The site on this STAS domain-containing protein from Leptospira posed a problem of mixed chemistry. Leucine and methionine side chains shared the surface with an arginine, an aspartate, serines and exposed backbone groups. A binder covering such a patch gains from burying the greasy parts, but pays for every polar group that it takes out of water without supplying a partner.

Target sequence: MQELPYEIEQEKVNGTVIVQIKGRMESGPLDKITQTILDEMIAPDRKFLVLDFSELRYISSLGIRMILDVKMSLQKKSKEVALVGVSSSISQVFHLLGLSGAFQFYDSRQDALKYYEENSKK

Starting minibinder, 92 residues: PDFEALLAKVDKYVPNAPEEIRKAYQEIKADIQAGNYTKELLYKIDDLLESLQKQVNDYEGKGENPKYVAEAKAMIKALQPISRDLYKILMQ

Predicted complex (target, then binder):
Amino acid sequence: MQELPYEIEQEKVNGTVIVQIKGRMESGPLDKITQTILDEMIAPDRKFLVLDFSELRYISSLGIRMILDVKMSLQKKSKEVALVGVSSSISQVFHLLGLSGAFQFYDSRQDALKYYEENSKK
Amino acid sequence: PDFEALLAKVDKYVPNAPEEIRKAYQEIKADIQAGNYTKELLYKIDDLLESLQKQVNDYEGKGENPKYVAEAKAMIKALQPISRDLYKILMQ
Repeated sequence: MQELPYEIEQEKVNGTVIVQIKGRMESGPLDKITQTILDEMIAPDRKFLVLDFSELRYISSLGIRMILDVKMSLQKKSKEVALVGVSSSISQVFHLLGLSGAFQFYDSRQDALKYYEENSKK
Repeated sequence: PDFEALLAKVDKYVPNAPEEIRKAYQEIKADIQAGNYTKELLYKIDDLLESLQKQVNDYEGKGENPKYVAEAKAMIKALQPISRDLYKILMQ
């Protein structure tokens, strides 16, 4: 049976796009994740992205580099990315690569959505 | 970026490391000295960082080899800025 080691779910809350990734972001083809994010964020009025890792069990260094590449691409278009629900084991991989300061981290979707709602009025 | 100064910090501890660490590091060093700043080099550095961190976690979990654990942590600290700065170069 040919299955991806991850599942992608997406939704929109008050103009913020939420993409949840479940399972394992292994070294290998991660392009479906990249394409999903970029397609959802193409519209000019979609300025905020939340990546929900609360059901992510594993991420490779390649996966983290892919997320960083996506963040930088969106930043060129004045769009923001936040990560939520990052477990301690996954957080350790971000720290190992020196990328803990490269992202906005929140404990929950609600925290990230609150921040974006307050800043969307500016 | 001053990659050579950071490599000198790693060179201090590599002779005491297992063969797989020494071989991986020598490939990285050769690429940096040749100016081969590629995504493949970045991935080699990231893989070495993960291998070193796995050794640190394994030995600390067993309470073993504290001198090597300290040296592996020092190698990680020296390699991390190289990984960060190489990424910046590649994304220009």

The structures and binding effects described here were all computed, and only experiments could confirm them.

The starting binder used its third and fourth helices. On helix 3, Leu42 lay against the target's Arg65, Tyr43 against its Leu62, and Leu49 and Gln53 against its Leu96, while Asp46 formed a salt bridge with Arg65 and Glu50 hydrogen bonded to Ser61. On helix 4, Gln80, Ser83 and Tyr87 added further hydrogen bonds. Each step was built on and compared with the parent, the best design at that point.

Step 1 combined Glu50Gln/Ser83Glu. Glu50 had bonded to both the side chain and backbone of the target's Ser61 and touched Leu96, while Ser83 had bonded to the target's Arg65. The pair was predicted to destabilize the complex. The binder docked differently, with Gln50 against the target's Leu62 and Glu83 bonded to its Ser27. Moving a negative charge from one helix to the other may have upset the polar contacts that set the original orientation.

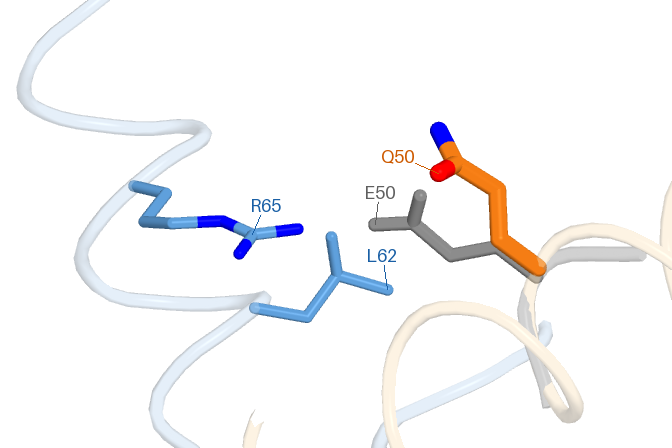
Glu50Gln near the target's Leu62 and Arg65 (blue), with the old side chain in gray, the new one in orange and the old binder laid onto the new pose. Each close-up shows one of several predicted models, with close polar atoms joined by dashes; the text counts only contacts that most of the models share.

Step 2, Glu50His/Met91Asn, replaced the same Ser61 partner along with a helix 4 methionine that only grazed the target's Asp69. A large destabilization was predicted, and the binder could no longer be placed reliably. Losing the glutamate's hydrogen bonds was a plausible cause, although the two substitutions were not separated.

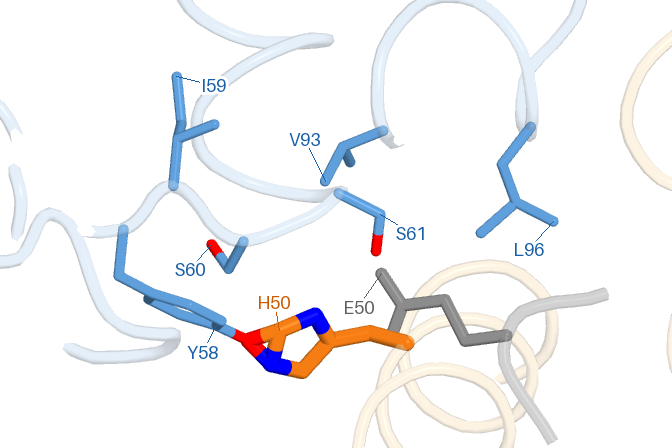
Glu50His with the target's Tyr58, Ile59, Ser60, Ser61, Val93 and Leu96.

In step 3, Tyr43Leu changed the helix 3 residue resting on the target's Leu62. The predicted stability of the complex was essentially unchanged, so the starting design remained the parent. Leu43 made the same contact, which suggested that in this orientation an aliphatic side chain served about as well as the ring.

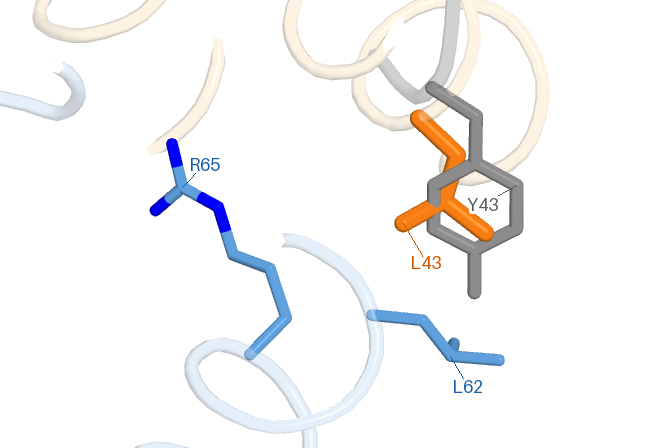
Tyr43Leu beside the target's Leu62 and Arg65.

Step 4 made Ser83Trp/Tyr87Asn on helix 4. Ser83 had bonded to the target's Arg65, and Tyr87 had lain across its Leu68 and Asp69, hydrogen bonding to the latter. Together they were predicted to destabilize the complex severely, and no trustworthy binding mode emerged. A bulky indole in place of serine could have crowded the interface, and a short amide could have left Leu68 uncovered.

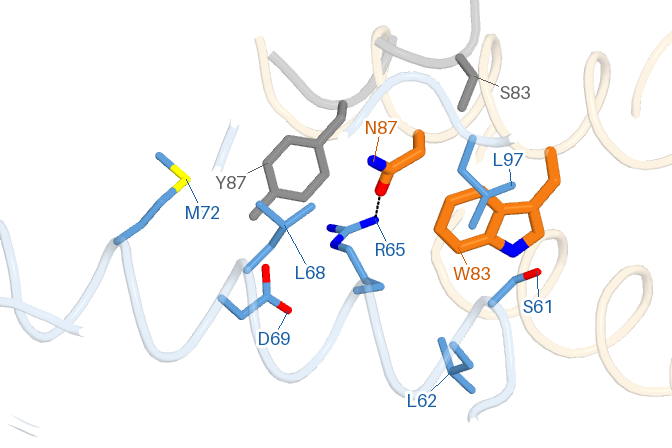
Ser83Trp/Tyr87Asn with target residues including Arg65, Leu68, Asp69 and Met72.

Step 5 was Tyr87Asp alone, again removing the ring from the target's Leu68 and Asp69. This too was predicted to be strongly destabilizing, with the binder's position left uncertain. In the parent's orientation, the new carboxylate would have faced a leucine and another carboxylate, so desolvation and charge repulsion were likely penalties.

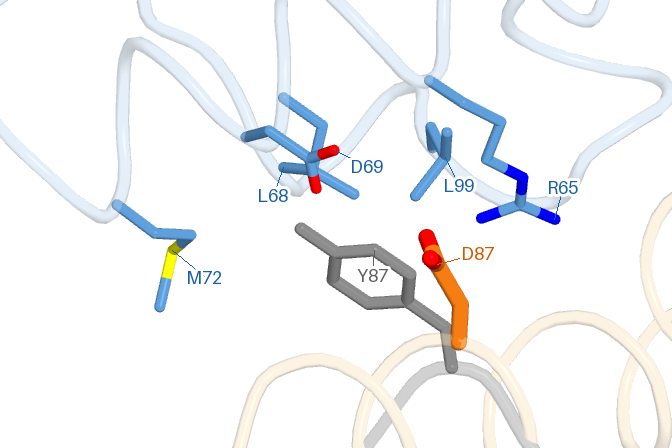
Tyr87Asp, laid onto the parent's pose, near the target's Arg65, Leu68, Asp69, Met72 and Leu99.

Step 6, Gln80Glu, altered a helix 4 residue that touched the target's Leu96 and hydrogen bonded to the backbone of His95 and Leu96. The complex was predicted to be far less stable, and no dependable arrangement was found. Glutamate has nearly the shape of glutamine, but it is charged and cannot donate a hydrogen bond. The amide had probably been donating to backbone carbonyls at the end of the target's helix, which a carboxylate would repel.

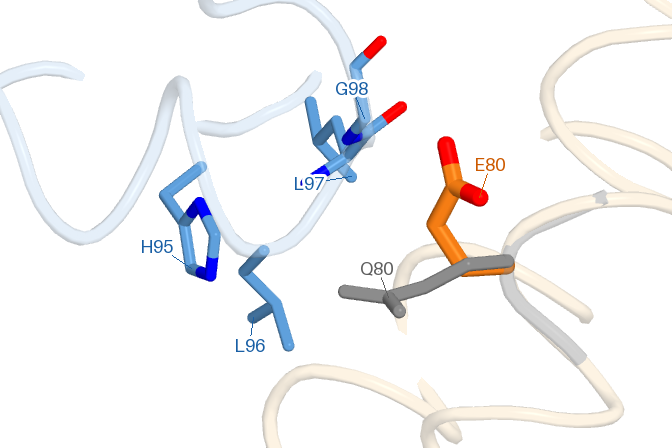
Gln80Glu, laid onto the parent's pose, beside the target's His95, Leu96, Leu97 and Gly98.

Step 7 joined Glu50Asn/Tyr87Asp, replacing the binder's hydrogen bond partners for the target's Ser61 and Asp69. It was predicted to destabilize the complex, and the docking was again unresolved. The penalty was smaller than for Tyr87Asp alone, but there were no reliable contacts to explain why.

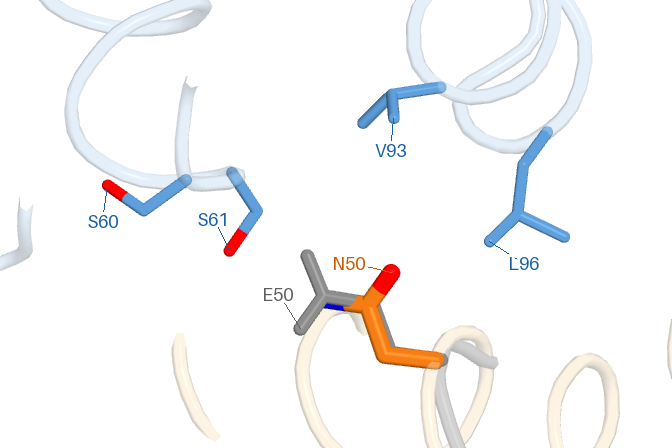
Glu50Asn, laid onto the parent's pose, near the target's Ser60, Ser61, Val93 and Leu96.

Step 8 introduced Tyr87Val at the position covering the target's Leu68 and Asp69. It was predicted to stabilize the complex greatly, and this design became the parent. Val87 kept contact with Leu68 while the binder shifted. Its Tyr43 left the target's Leu62 to lie along Arg65 and bond to Asp69, and its Lys39 reached the target's Met72. Arg65 meanwhile lost its contact with the binder's Leu42 and its salt bridge to Asp46. Unlike aspartate, valine kept the position hydrophobic, and its smaller size may have let the helices settle into a better register. The gain probably came from that rearrangement as a whole.

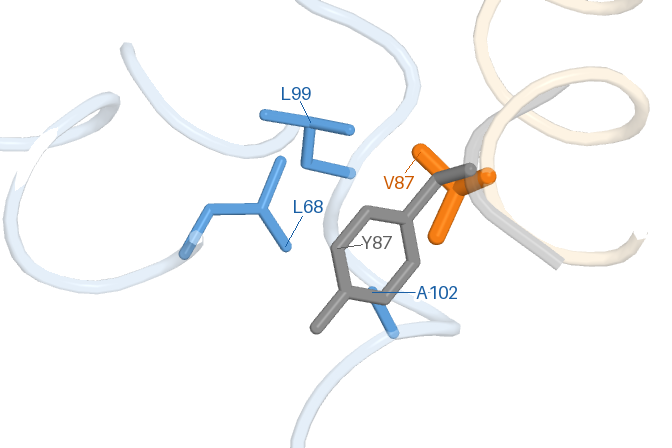
Tyr87Val with the target's Leu68, Leu99 and Ala102, the old binder laid onto the new pose.

Step 9 applied Gln80Ser/Leu90Phe to the new parent. Gln80 still held the backbone of the target's His95 and Leu96 and now also touched Gly98, while Leu90, near the end of helix 4, leaned on the target's Met72. The prediction was a sharp loss of stability, with no well-defined complex. Serine was probably too short to reach the backbone, though the larger phenylalanine may also have fitted poorly.

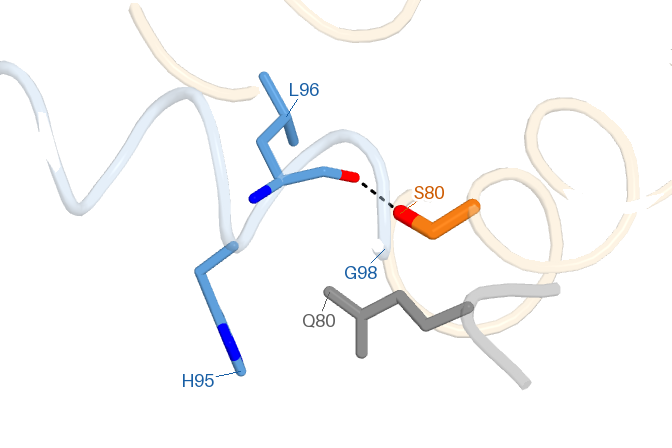
Gln80Ser beside the target's His95, Leu96 and Gly98.

In step 10, Leu49Ile changed a helix 3 side chain nestled against the target's Leu96 and Leu97. It was predicted neither to stabilize nor to destabilize the complex appreciably, and the parent stayed. Ile49 touched the same leucines, and the binder's Glu50 came into contact with Leu97. This hydrophobic patch apparently accepted either isomer.

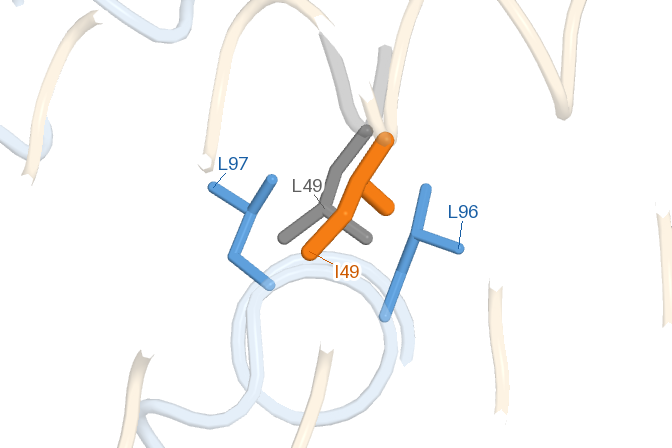
Leu49Ile against the target's Leu96 and Leu97.

Step 11 paired Gln80Asn/Met91Val. Gln80 made its backbone bonds at one end of the site, and at the other Met91 now lay among the target's Lys71, Met72 and Gln75, its own backbone bonded to Gln75. Predicted stability hardly moved, and the pair was not kept. The binder had, however, adopted another orientation, with Asn80 against the target's Glu26 and bonded to the backbone of Ser27, and Val91 on the target's Gln92 and Leu96. The tie therefore gave no evidence that the shorter residues could do the original jobs.

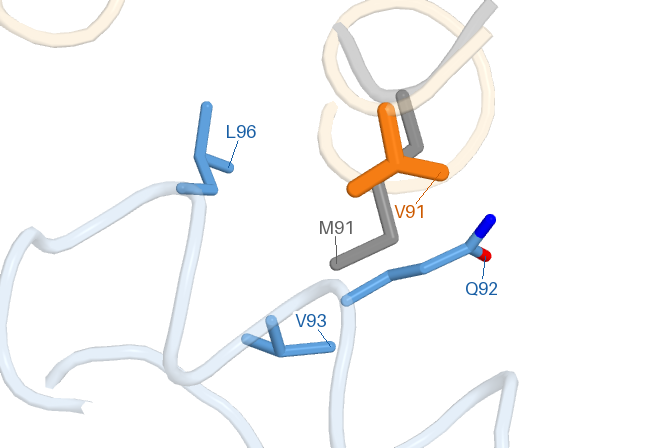
Met91Val with the target's Gln92, Val93 and Leu96, the old binder laid onto the new pose.

Step 12, Leu90Asn, exchanged the leucine lying on the target's Met72. This single substitution was predicted to destabilize the complex greatly, leaving no credible placement. Asparagine is close to leucine in size, so polarity was the likely problem, since a methionine offers an amide little in return for the water it loses.

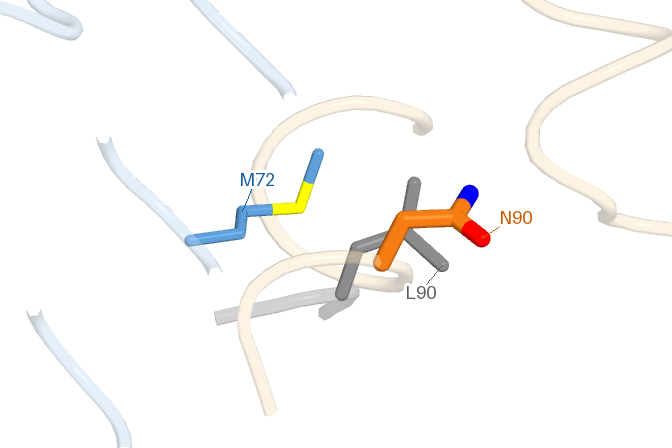
Leu90Asn beside the target's Met72.

Step 13 was Glu50Thr/Met91Tyr. In this parent Glu50 only brushed the target's Ser61, Leu96 and Leu97, whereas Met91 engaged its Lys71, Met72 and Gln75. The predicted effect was neutral, and the parent was retained. Thr50 skimmed Leu96, and Tyr91 covered the target's Leu68, Asp69 and Met72, bonding to Asp69. Elsewhere the binder's Tyr43 lost its bond to Asp69 and Lys39 left Met72, while the salt bridge with the target's Arg65 passed from the binder's Asp47 to Asp46. Gains and losses seem to have cancelled.

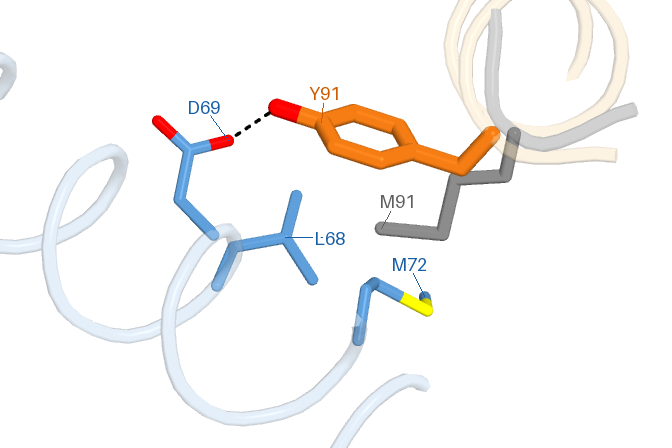
Met91Tyr with the target's Leu68, Asp69 and Met72, the old binder laid onto the new pose.

Step 14 made Asp46Val/Ser83Ala around the target's Leu97, which Asp46 touched and whose backbone Ser83 now hydrogen bonded. The complex was predicted to become less stable. Val46 kept the contact, but Ala83 scarcely reached Leu97 and had no hydroxyl to offer. The binder's Tyr43 gained the target's Leu68, but Leu49 lost Leu96, Val87 lost Leu68 and Met91 lost its bond to Gln75. Removing the serine's bond may have loosened the interface, although valine could have shared the blame.

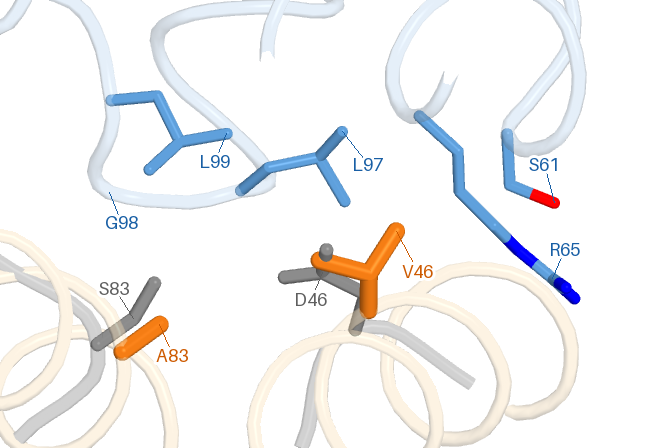
Asp46Val/Ser83Ala with the target's Ser61, Arg65, Leu97, Gly98 and Leu99.

In step 15, Tyr43Glu replaced the ring that lay along the target's Arg65 and bonded to Asp69. Heavy destabilization was predicted, and the binder had no settled position. Glutamate might in principle pair with the arginine, but it probably lost more by giving up the ring's packing surface and putting a negative charge where a donor had faced Asp69.

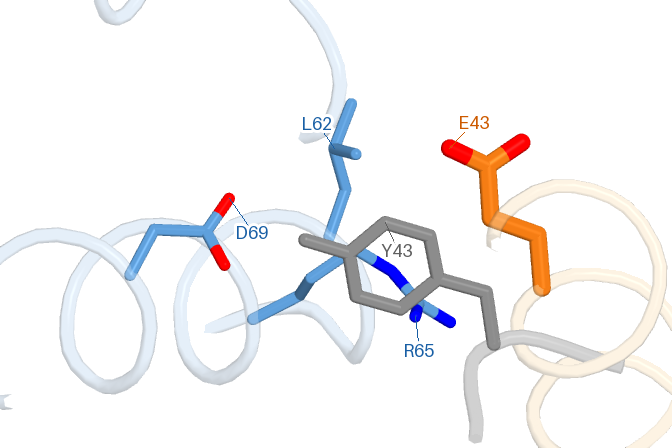
Tyr43Glu near the target's Leu62, Arg65 and Asp69.

Step 16 combined Leu49Ala/Gln80Gly. Leu49 had covered the target's Leu96 and Leu97, and Gln80 had gripped the adjoining backbone. The pair was predicted to destabilize the complex by a wide margin, and no reliable contacts could be assigned. Both truncations withdrew support from the same target segment, and glycine may also have weakened helix 4.

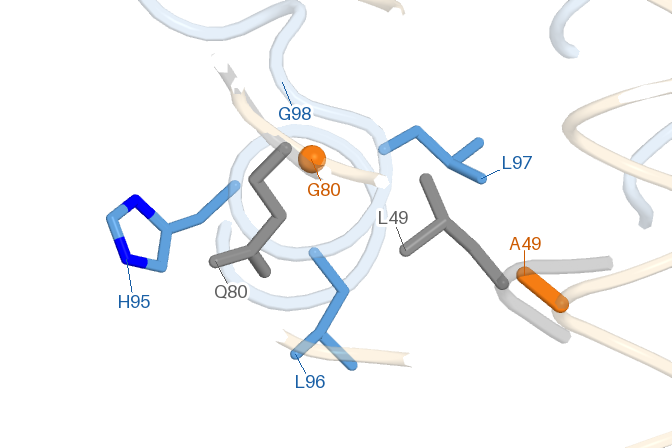
Leu49Ala/Gln80Gly with the target's His95, Leu96, Leu97 and Gly98.

Step 17 made Asp46Leu/Leu49Ile on helix 3, where both old residues touched the target's Leu97 and Leu49 also met Leu96. The substitutions were predicted to stabilize the complex, and both were carried forward. Leu46 spanned the target's Leu97 and Leu99, and Ile49 kept the earlier contacts, though the binder's Val87 came away from Leu68. Because Leu49Ile alone had been neutral on the same parent, Asp46Leu probably supplied the gain. The aspartate had lost its salt bridge in step 8, and leucine likely suited its greasy surroundings better, reaching Leu99 as valine had not.

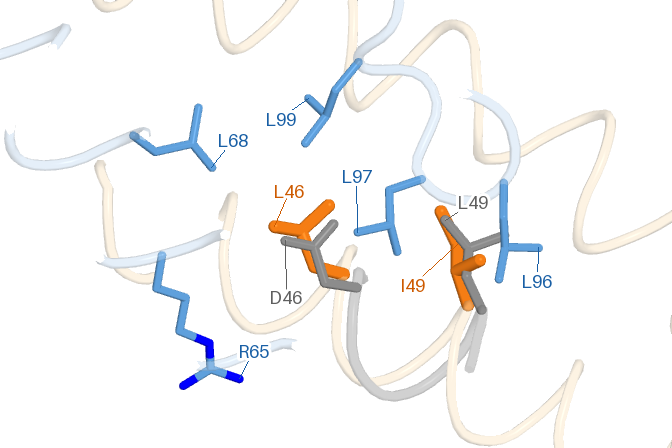
Asp46Leu/Leu49Ile with the target's Arg65, Leu68, Leu96, Leu97 and Leu99.

Step 18, Ile49Gln/Ser83Phe, changed the isoleucine on the target's Leu96 and Leu97 and the serine bonded to the Leu97 backbone. A much less stable complex was predicted. Phe83 did pack against the target's Leu97 and Leu99, but Gln49 made only glancing contact with Leu97. The binder's Leu46 traded Leu99 for Ile64, its Gln53 left Leu96, and its Gln80 lost the bond to His95. The added aromatic surface apparently could not repay the lost backbone bonds and leucine packing.

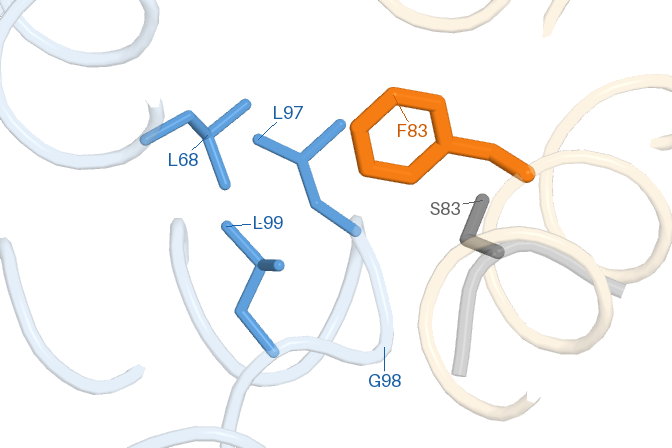
Ser83Phe with the target's Leu68, Leu97, Gly98 and Leu99.

Step 19 introduced Glu50Tyr/Val87Tyr. In this parent, Glu50 bonded to the target's Ser61 and Val87 touched its Ala102. The pair was predicted to stabilize the complex and was kept. Tyr50 lay over the target's Ser60, Ser61 and Leu97 and bonded to the backbone of Ile59 and Ser60. Tyr87 sat among the target's Leu68, Met72, Leu99 and Ala102, bonding to the Ala102 backbone, and the binder's Tyr43 added packing on Leu68 and Asp69. Position 87 had thus regained its starting residue in a different setting, probably made available by the binder's earlier shift. Both new tyrosines combined burial with backbone hydrogen bonding, and neither could be credited alone.

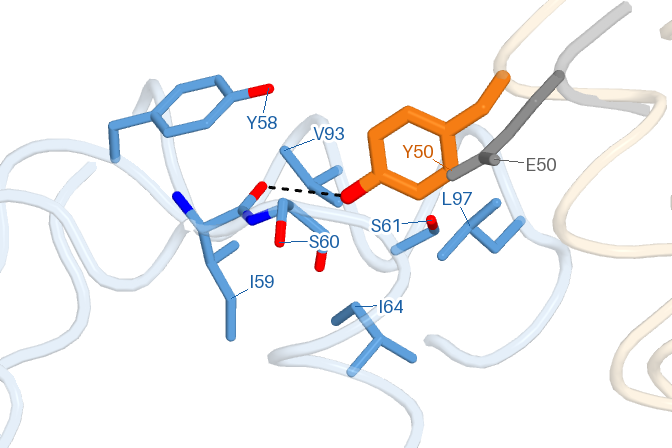
Glu50Tyr with target residues including Ile59, Ser60, Ser61 and Leu97.

That design was the best overall. It differed from the start by Asp46Leu/Leu49Ile/Glu50Tyr and was predicted to form a far more stable complex, with a confidently modelled interface.

Final sequence: PDFEALLAKVDKYVPNAPEEIRKAYQEIKADIQAGNYTKELLYKILDLIYSLQKQVNDYEGKGENPKYVAEAKAMIKALQPISRDLYKILMQ

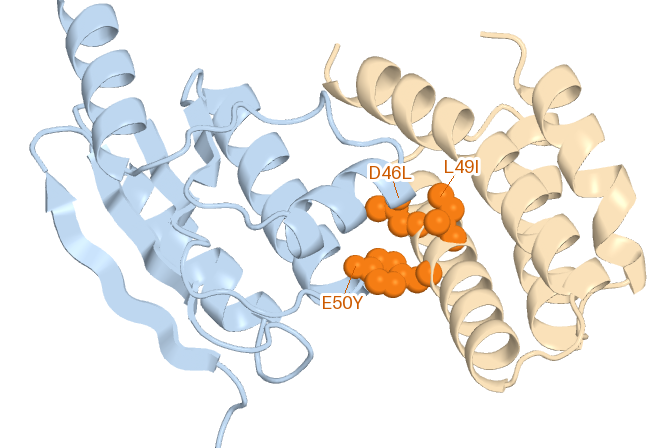
The whole final complex, with the target in pale blue, the binder in pale orange and the side chains that differ from the start as orange spheres.

Taken together, the predictions favored a hydrophobic center edged by well-placed hydrogen bonds. On the binder, this meant leucine at 46 and leucine or isoleucine at 49 over the target's Leu96, Leu97 and Leu99, with Leu90 and Met91 around its Met72. The target's exposed backbone was best met by neutral donors, Gln80 and Ser83, and in the final orientation by tyrosines at 50 and 87. The target's charged Arg65 and Asp69 were served by the binder's Tyr43 and by salt bridges from Asp47 and Lys39, respectively. The predictions disfavored carboxylates at binder positions 43, 80 and 87 and a polar amide at 90. With less certainty, because those substitutions came in pairs, they also argued against shortening Gln80, removing the hydroxyl of Ser83, or making position 49 small or polar.